# Nanobody Interactions with a Glutaredoxin Domain

The target was a glutaredoxin domain-containing protein from Saprolegniaceae.

Target sequence: MATGLQFVKNAIAQHAVVVFSKTTCPYCVMAKEVLRSAGATFHVVELNRMGDEPTGDDVQNACFQLTGQRTVPNVFVSGTSIGGGSDTKALHRSGKLVPMLREAGALP

Starting nanobody sequence: QLQLVESGGGLVQAGGSMRLSCAASGNIYPNAMGWHRQAPGKQRELVAKIQVRQTDYDDSVKGRFTISRDNTKNTVYLQMNSLKVEDTAVYYCAARLSILDDKYYWGQGTQVTVSS

Backbone model:
Amino acid sequence: MATGLQFVKNAIAQHAVVVFSKTTCPYCVMAKEVLRSAGATFHVVELNRMGDEPTGDDVQNACFQLTGQRTVPNVFVSGTSIGGGSDTKALHRSGKLVPMLREAGALP
Amino acid sequence: QLQLVESGGGLVQAGGSMRLSCAASGNIYPNAMGWHRQAPGKQRELVAKIQVRQTDYDDSVKGRFTISRDNTKNTVYLQMNSLKVEDTAVYYCAARLSILDDKYYWGQGTQVTVSS
Repeated sequence: MATGLQFVKNAIAQHAVVVFSKTTCPYCVMAKEVLRSAGATFHVVELNRMGDEPTGDDVQNACFQLTGQRTVPNVFVSGTSIGGGSDTKALHRSGKLVPMLREAGALP
Repeated sequence: QLQLVESGGGLVQAGGSMRLSCAASGNIYPNAMGWHRQAPGKQRELVAKIQVRQTDYDDSVKGRFTISRDNTKNTVYLQMNSLKVEDTAVYYCAARLSILDDKYYWGQGTQVTVSS
């Protein structure tokens, strides 16, 4: 039985980059586009497309418990949240995102 | 390995201000960063911690100390205002690298001495 907490921990352990997202969220789209333009391999969890075990709300609450950020997108690199879409974009514009992704093994 | 380099300590008069800095090495972005302090004869205690957007402070420093983080410099700061003699301690930068790992990394510490 997977709790929201176990789900999040498993996802961030299995993938160098995980984006917790909702398909209709413009900032989620922006975060994915920034990561894509940086050349990253990333895994997406669409909270609004999840079933009942765990629910998207369970997963979102777990992300809040683990990081202090309730909102989507919530972008994880090497098991830690770097924040939302605006944070991801700011790191990219400052030249910090690509080295971070390379260190995480998320770049070919 | 993550390395933490503190700076900014020293001697200051009571009522004064001081800013501590701690830079994390490399391209590794810690999950949480913060400051602990150890006064003579006491155990090391949490002063302030910052994650993505959430800050936590010990009650004794609320309203006087402010923790902030510049992700583009991978650096955490502790602004200490209205300093008191009881704030005298060695201040240690601390970081937790990943949510998946309970391991904490520590700087070497920087002495803050508040004279009356």

All structures and binding outcomes described here were predicted by computation, and none was measured experimentally.

## CDR1 and its neighbors

The first mutant, N27T+Y29E, ranked worse than the starting design. In the nanobody's first binding loop, CDR1, N27 had rested against target P99, and Y29 against target I82 and M100. The mutant could not be placed reliably, so its contacts were unknown. A charged glutamate probably suited these nonpolar partners poorly, although N27T may also have contributed.

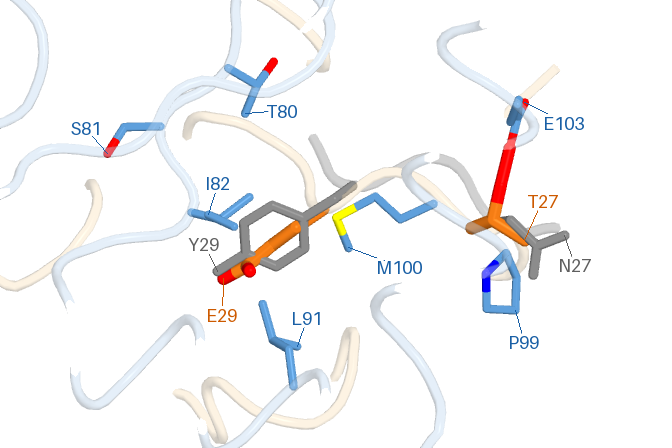
Y29E and N27T near target I82, P99 and M100, with old side chains in gray, new ones in orange and target residues in blue. Throughout, dashed lines are the polar contacts of just the one model drawn; only those that persist from model to model count as bonds in the text.

Y29F+I99V, also made from the starting design, was predicted to stabilize the complex greatly. F29 kept the contacts with target I82 and M100, added target S81 and L91, and formed a backbone hydrogen bond to target T80. In CDR3, the smaller V99 lost target I12 and F76 but retained its packing on target L66 and its backbone bond with target G79. Removing tyrosine's hydroxyl may have let the ring settle better among nonpolar side chains, but neither mutation was tested alone. Both were carried forward in the best design so far.

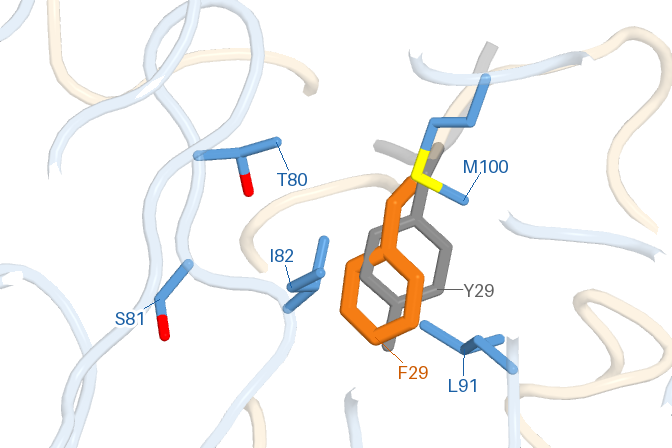
Y29F beside target T80, S81, I82, L91 and M100.

F29Y+R53H was computed to be unfavorable against this new background. The restored tyrosine lost target L91 and the bond to target T80. In CDR2, R53 had formed a salt bridge with target D87 and a hydrogen bond to target Q69; histidine, shorter and usually uncharged, made only a hydrogen bond to that aspartate. Binder N31 also lost its bond to the backbone of target L66, so either loop could have accounted for the decline.

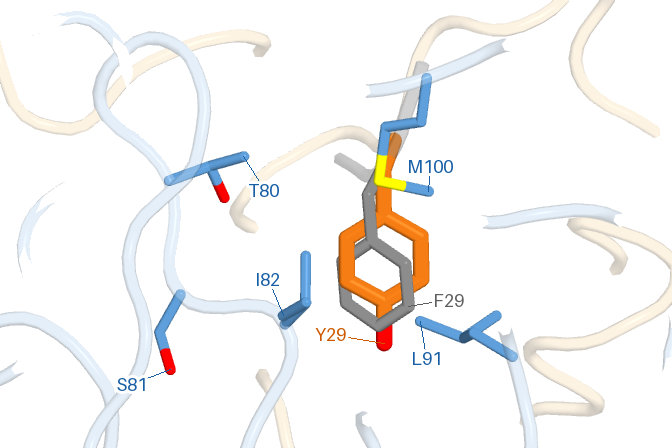
F29Y beside target T80, I82, L91 and M100.

The mutant N27D+L97I ranked far worse than the best design so far. D27 still touched target P99, but its negative charge lay near target E103 and was probably repelled. Although binder I97 gained a backbone hydrogen bond to target T80, binder F29 lost its own bond there and its contact with target L91. The bond from binder N31 to target L66 also disappeared, suggesting a wider disturbance of CDR1.

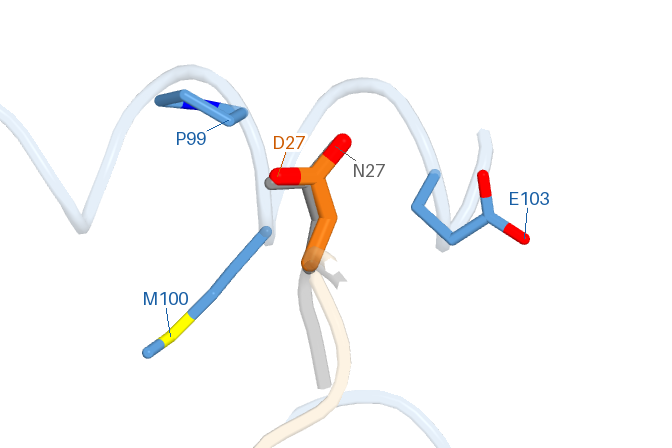
N27D near target P99, M100 and E103.

N27T+F29Y was predicted to destabilize the complex. T27 kept target P99 and added packing on target M100 and hydrogen bonds to target E103, while Y29 gave up target S81 and L91. Added hydrogen bonds thus did not guarantee a better design. Both returns to tyrosine had lost target L91, consistent with a preference for a fully nonpolar ring.

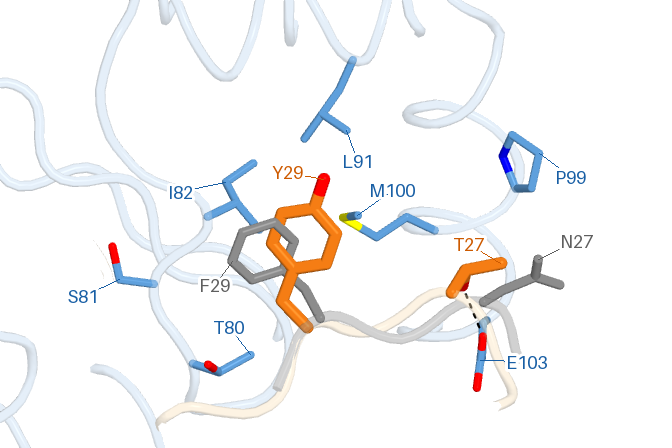
F29Y and N27T with target L91, P99, M100 and E103.

## Around the target strand at T80

For N31Q+R53F, the predicted effect was strongly deleterious. Binder N31 had linked two parts of the target, bonding to the backbone of target L66 and, through its own backbone, to target T80. The longer Q31 instead lay against target T80 and bonded to the backbone of target S81. F53 touched target Q69 but could not replace the salt bridge to target D87, and binder F29 lost its backbone bond. These polar losses together plausibly explained the result.

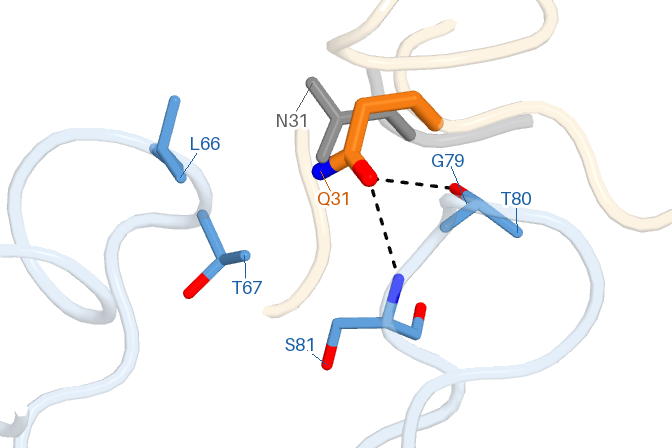
N31Q among target L66, T67, G79, T80 and S81.

P30H+L97N ranked far worse. Binder P30 and L97 had only grazed target T80, and the mutant had no dependable binding orientation, so direct contacts did not explain the loss. Proline restricts the backbone and leucine can support nonpolar packing within a binder, so a change in loop shape was one possibility.

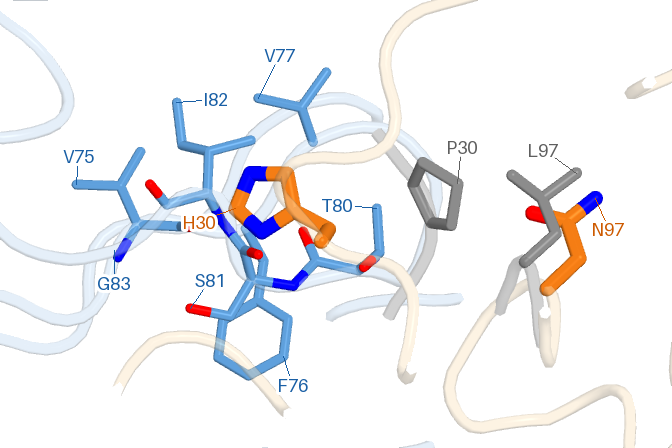
P30H and L97N, overlaid on the earlier design's pose, near target F76, T80, S81 and I82.

P30V+N31G was predicted to be roughly neutral, and the best design so far was retained. V30 made no consistent contact, while G31 kept the backbone bond to target T80 but had no side chain to reach target L66. Binder F29 lost its backbone bond, and binder S98 gained packing on target G79. In this combination, neither the proline nor the asparagine side chain appeared indispensable.

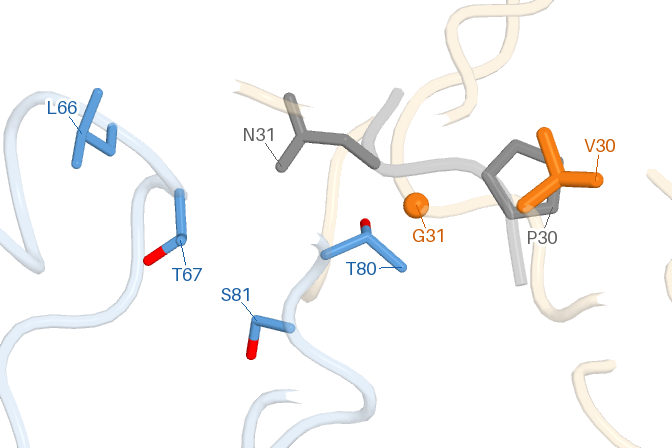
N31G and P30V near target L66, T67, T80 and S81.

## The helical patches and the loops facing them

N27S+L100G was computed to be highly unfavorable. In CDR3, L100 had covered a helical patch formed by target K9, I12 and A13, while binder N27 had met target P99 on another helix. The mutant's placement was too uncertain to assign contacts. Glycine offers no side chain to cover such a patch, a likely cost that could not be separated from that of N27S.

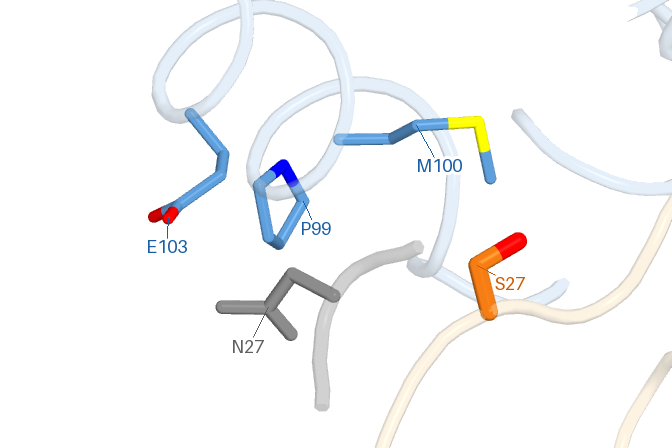
N27S, overlaid on the earlier design's pose, near target P99, M100 and E103.

S98Q+L100Y was predicted to destabilize the complex severely. Binder S98 had hydrogen-bonded to the backbone of target G79, close to where binder L100 met the helix. No reliable arrangement emerged for the mutant. Glutamine may have been too long for serine's bond, or tyrosine's flat, polar-tipped ring a poor substitute for branched leucine.

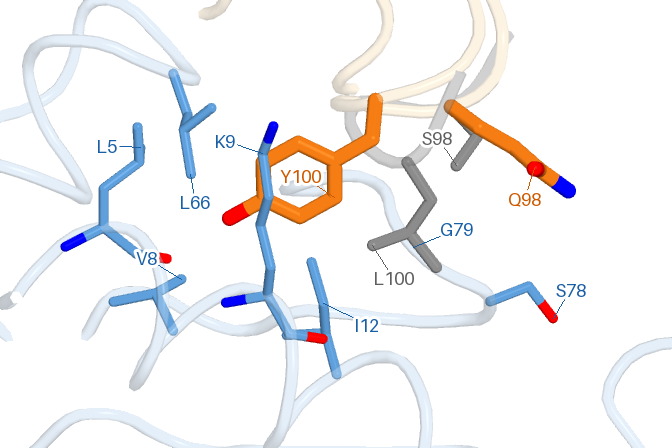
L100Y and S98Q, overlaid on the earlier design's pose, near target K9, I12, S78 and G79.

F29L+V52T ranked about level with the best design so far and was not carried forward. L29 preserved the backbone bond to target T80 and the packing on target I82 and M100, without reaching target S81 or L91. In CDR2, T52 exchanged valine's contact with target S81 for packing on target Q69 and a backbone bond with target T67. Leucine therefore seemed a workable nonpolar substitute even without target L91, unless gains at binder position 52 masked a loss.

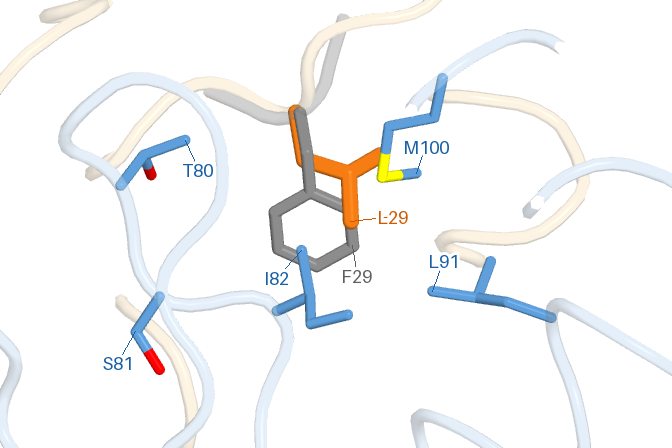
F29L beside target T80, I82, L91 and M100.

The pair L97T+L100Y ranked far worse. It replaced a leucine that scarcely met target T80 and another that lay on target K9, I12 and A13, and no trustworthy new contacts could be assigned. Both mutants containing L100Y had now fared very poorly. This suggested a preference for leucine on that helix, although each carried a second mutation.

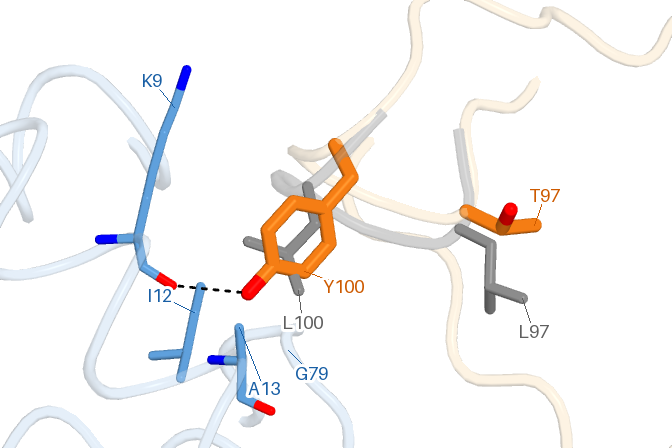
L100Y and L97T near target K9, I12, A13 and G79.

## CDR1, CDR2 and the target segment from L66 to Q69

F29L+N31F was predicted to be strongly deleterious. With no well-defined complex, the fate of the packing around target I82 and the bonds to target L66 and T80 was unknown. Because F29L had been tolerated alongside V52T, suspicion fell on N31F. Its bulky ring could not make asparagine's side-chain hydrogen bond and may have crowded the site.

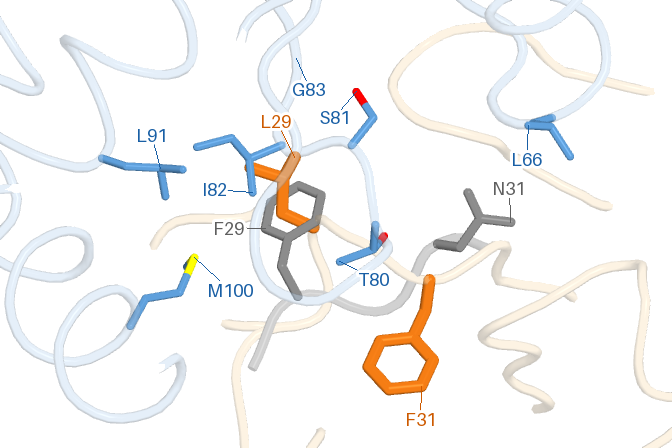
F29L and N31F, overlaid on the earlier design's pose, near target L66, T80, I82 and M100.

With N31G+Q54R, the design ranked far worse. Binder N31 had bonded to target L66 and T80, and binder Q54 had lain against target G68; the mutant could not be positioned with confidence. Since N31G had been tolerated with P30V, the longer, charged arginine was the likelier cause. Glycine might also have behaved differently with binder P30 beside it.

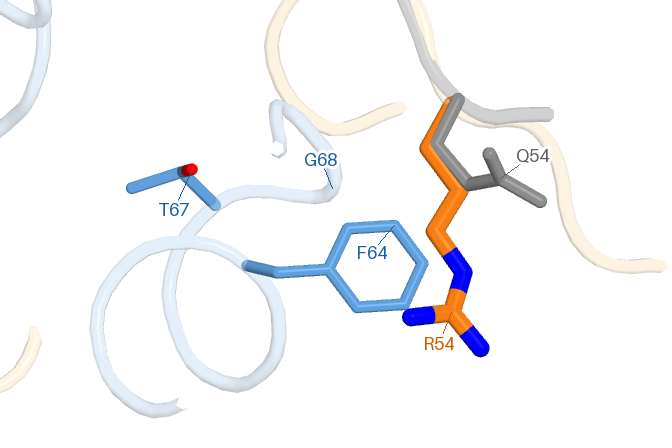
Q54R near target F64, T67 and G68.

N31H+V52L was computed to be unfavorable. H31 made no lasting contact, L52 spread along target S81, I82 and G83, and the nanobody shifted. Binder P30 gained target I82, and binder Q51 switched its hydrogen bond from target L66 to target T80. Meanwhile, binder N27 left target P99 and binder F29 lost its backbone bond. The extra packing on the strand apparently did not repay the disruption of CDR1.

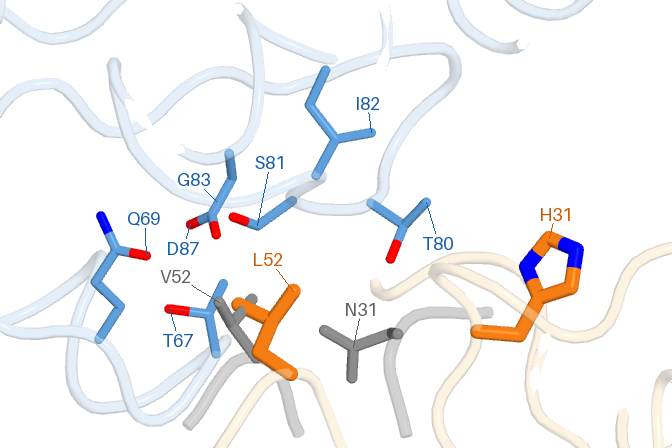
V52L and N31H with target T67, T80, S81, I82 and G83.

I28F+V52Y was computed to be highly favorable and became the best design so far. Where V52 had touched target S81, Y52 packed on the loop at target G68 and Q69. Glycine leaves its backbone exposed, which may have offered the broad ring a good surface. Binder residue 28 merely went from brushing target M100 to brushing target E103, so the contacts pointed toward Y52 without isolating it. Binder L97 also gained a backbone bond to target T80.

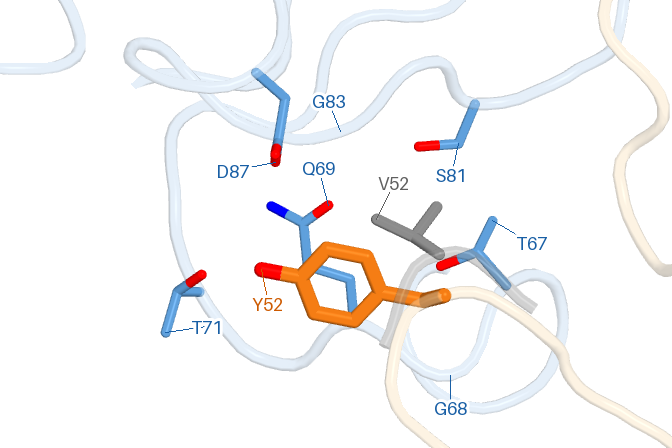
V52Y beside target T67, G68, Q69 and S81.

N27T+Y52V, made on that background, was predicted to destabilize the complex greatly. T27 touched target P99 as asparagine had. V52 met target Q69 and S81 and formed a backbone bond with target T67, but it missed target G68, and binder L97 lost its bond to target T80. The decline occurred with binder F28 still present, supporting a role for Y52, although N27T had appeared only in mutants that ranked worse.

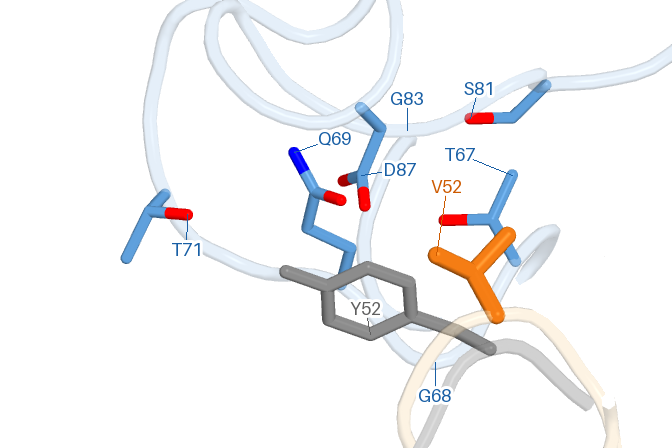
Y52V beside target T67, G68, Q69 and S81.

## The interface as a whole

The best design overall carried I28F+Y29F+V52Y+I99V. It ranked far better than the starting design, and its interface was predicted with confidence.

Final nanobody sequence: QLQLVESGGGLVQAGGSMRLSCAASGNFFPNAMGWHRQAPGKQRELVAKIQYRQTDYDDSVKGRFTISRDNTKNTVYLQMNSLKVEDTAVYYCAARLSVLDDKYYWGQGTQVTVSS

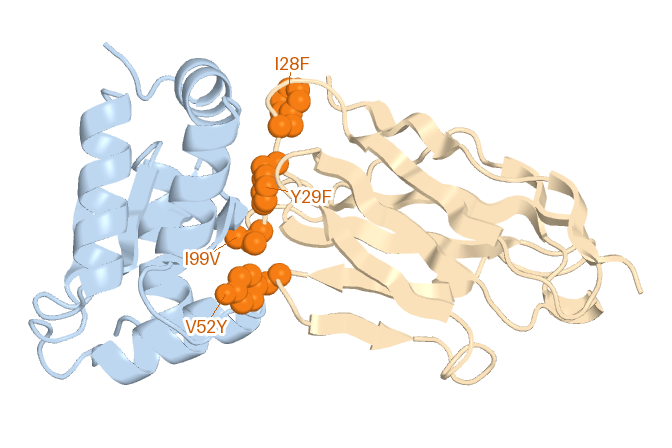
The final complex, with the target in pale blue, the nanobody in pale orange and side chains that differ from the start as orange spheres.

Because mutations always came in pairs, preferences at single positions remained inferences. The predictions favored three areas of packing: a nonpolar residue at binder position 29, phenylalanine or possibly leucine, against target I82 and M100; binder Y52 on target G68 and Q69; and binder V99 and L100 against target L66 and the helix bearing target I12, respectively.

Around these, the favored design kept a polar network. Binder R53 supplied a positive charge for target D87, binder N31 and Q51 bonded to the backbone of target L66, and the small binder S98 bonded to that of target G79. The backbones of binder residues 29, 31 and 97 engaged target T80.

On the binder, the predictions argued against negative charge at positions 27 and 29, tyrosine at 29, anything larger than asparagine at 31, loss of the charge at 53, arginine at 54, polar replacements for L97, and glycine or tyrosine in place of L100.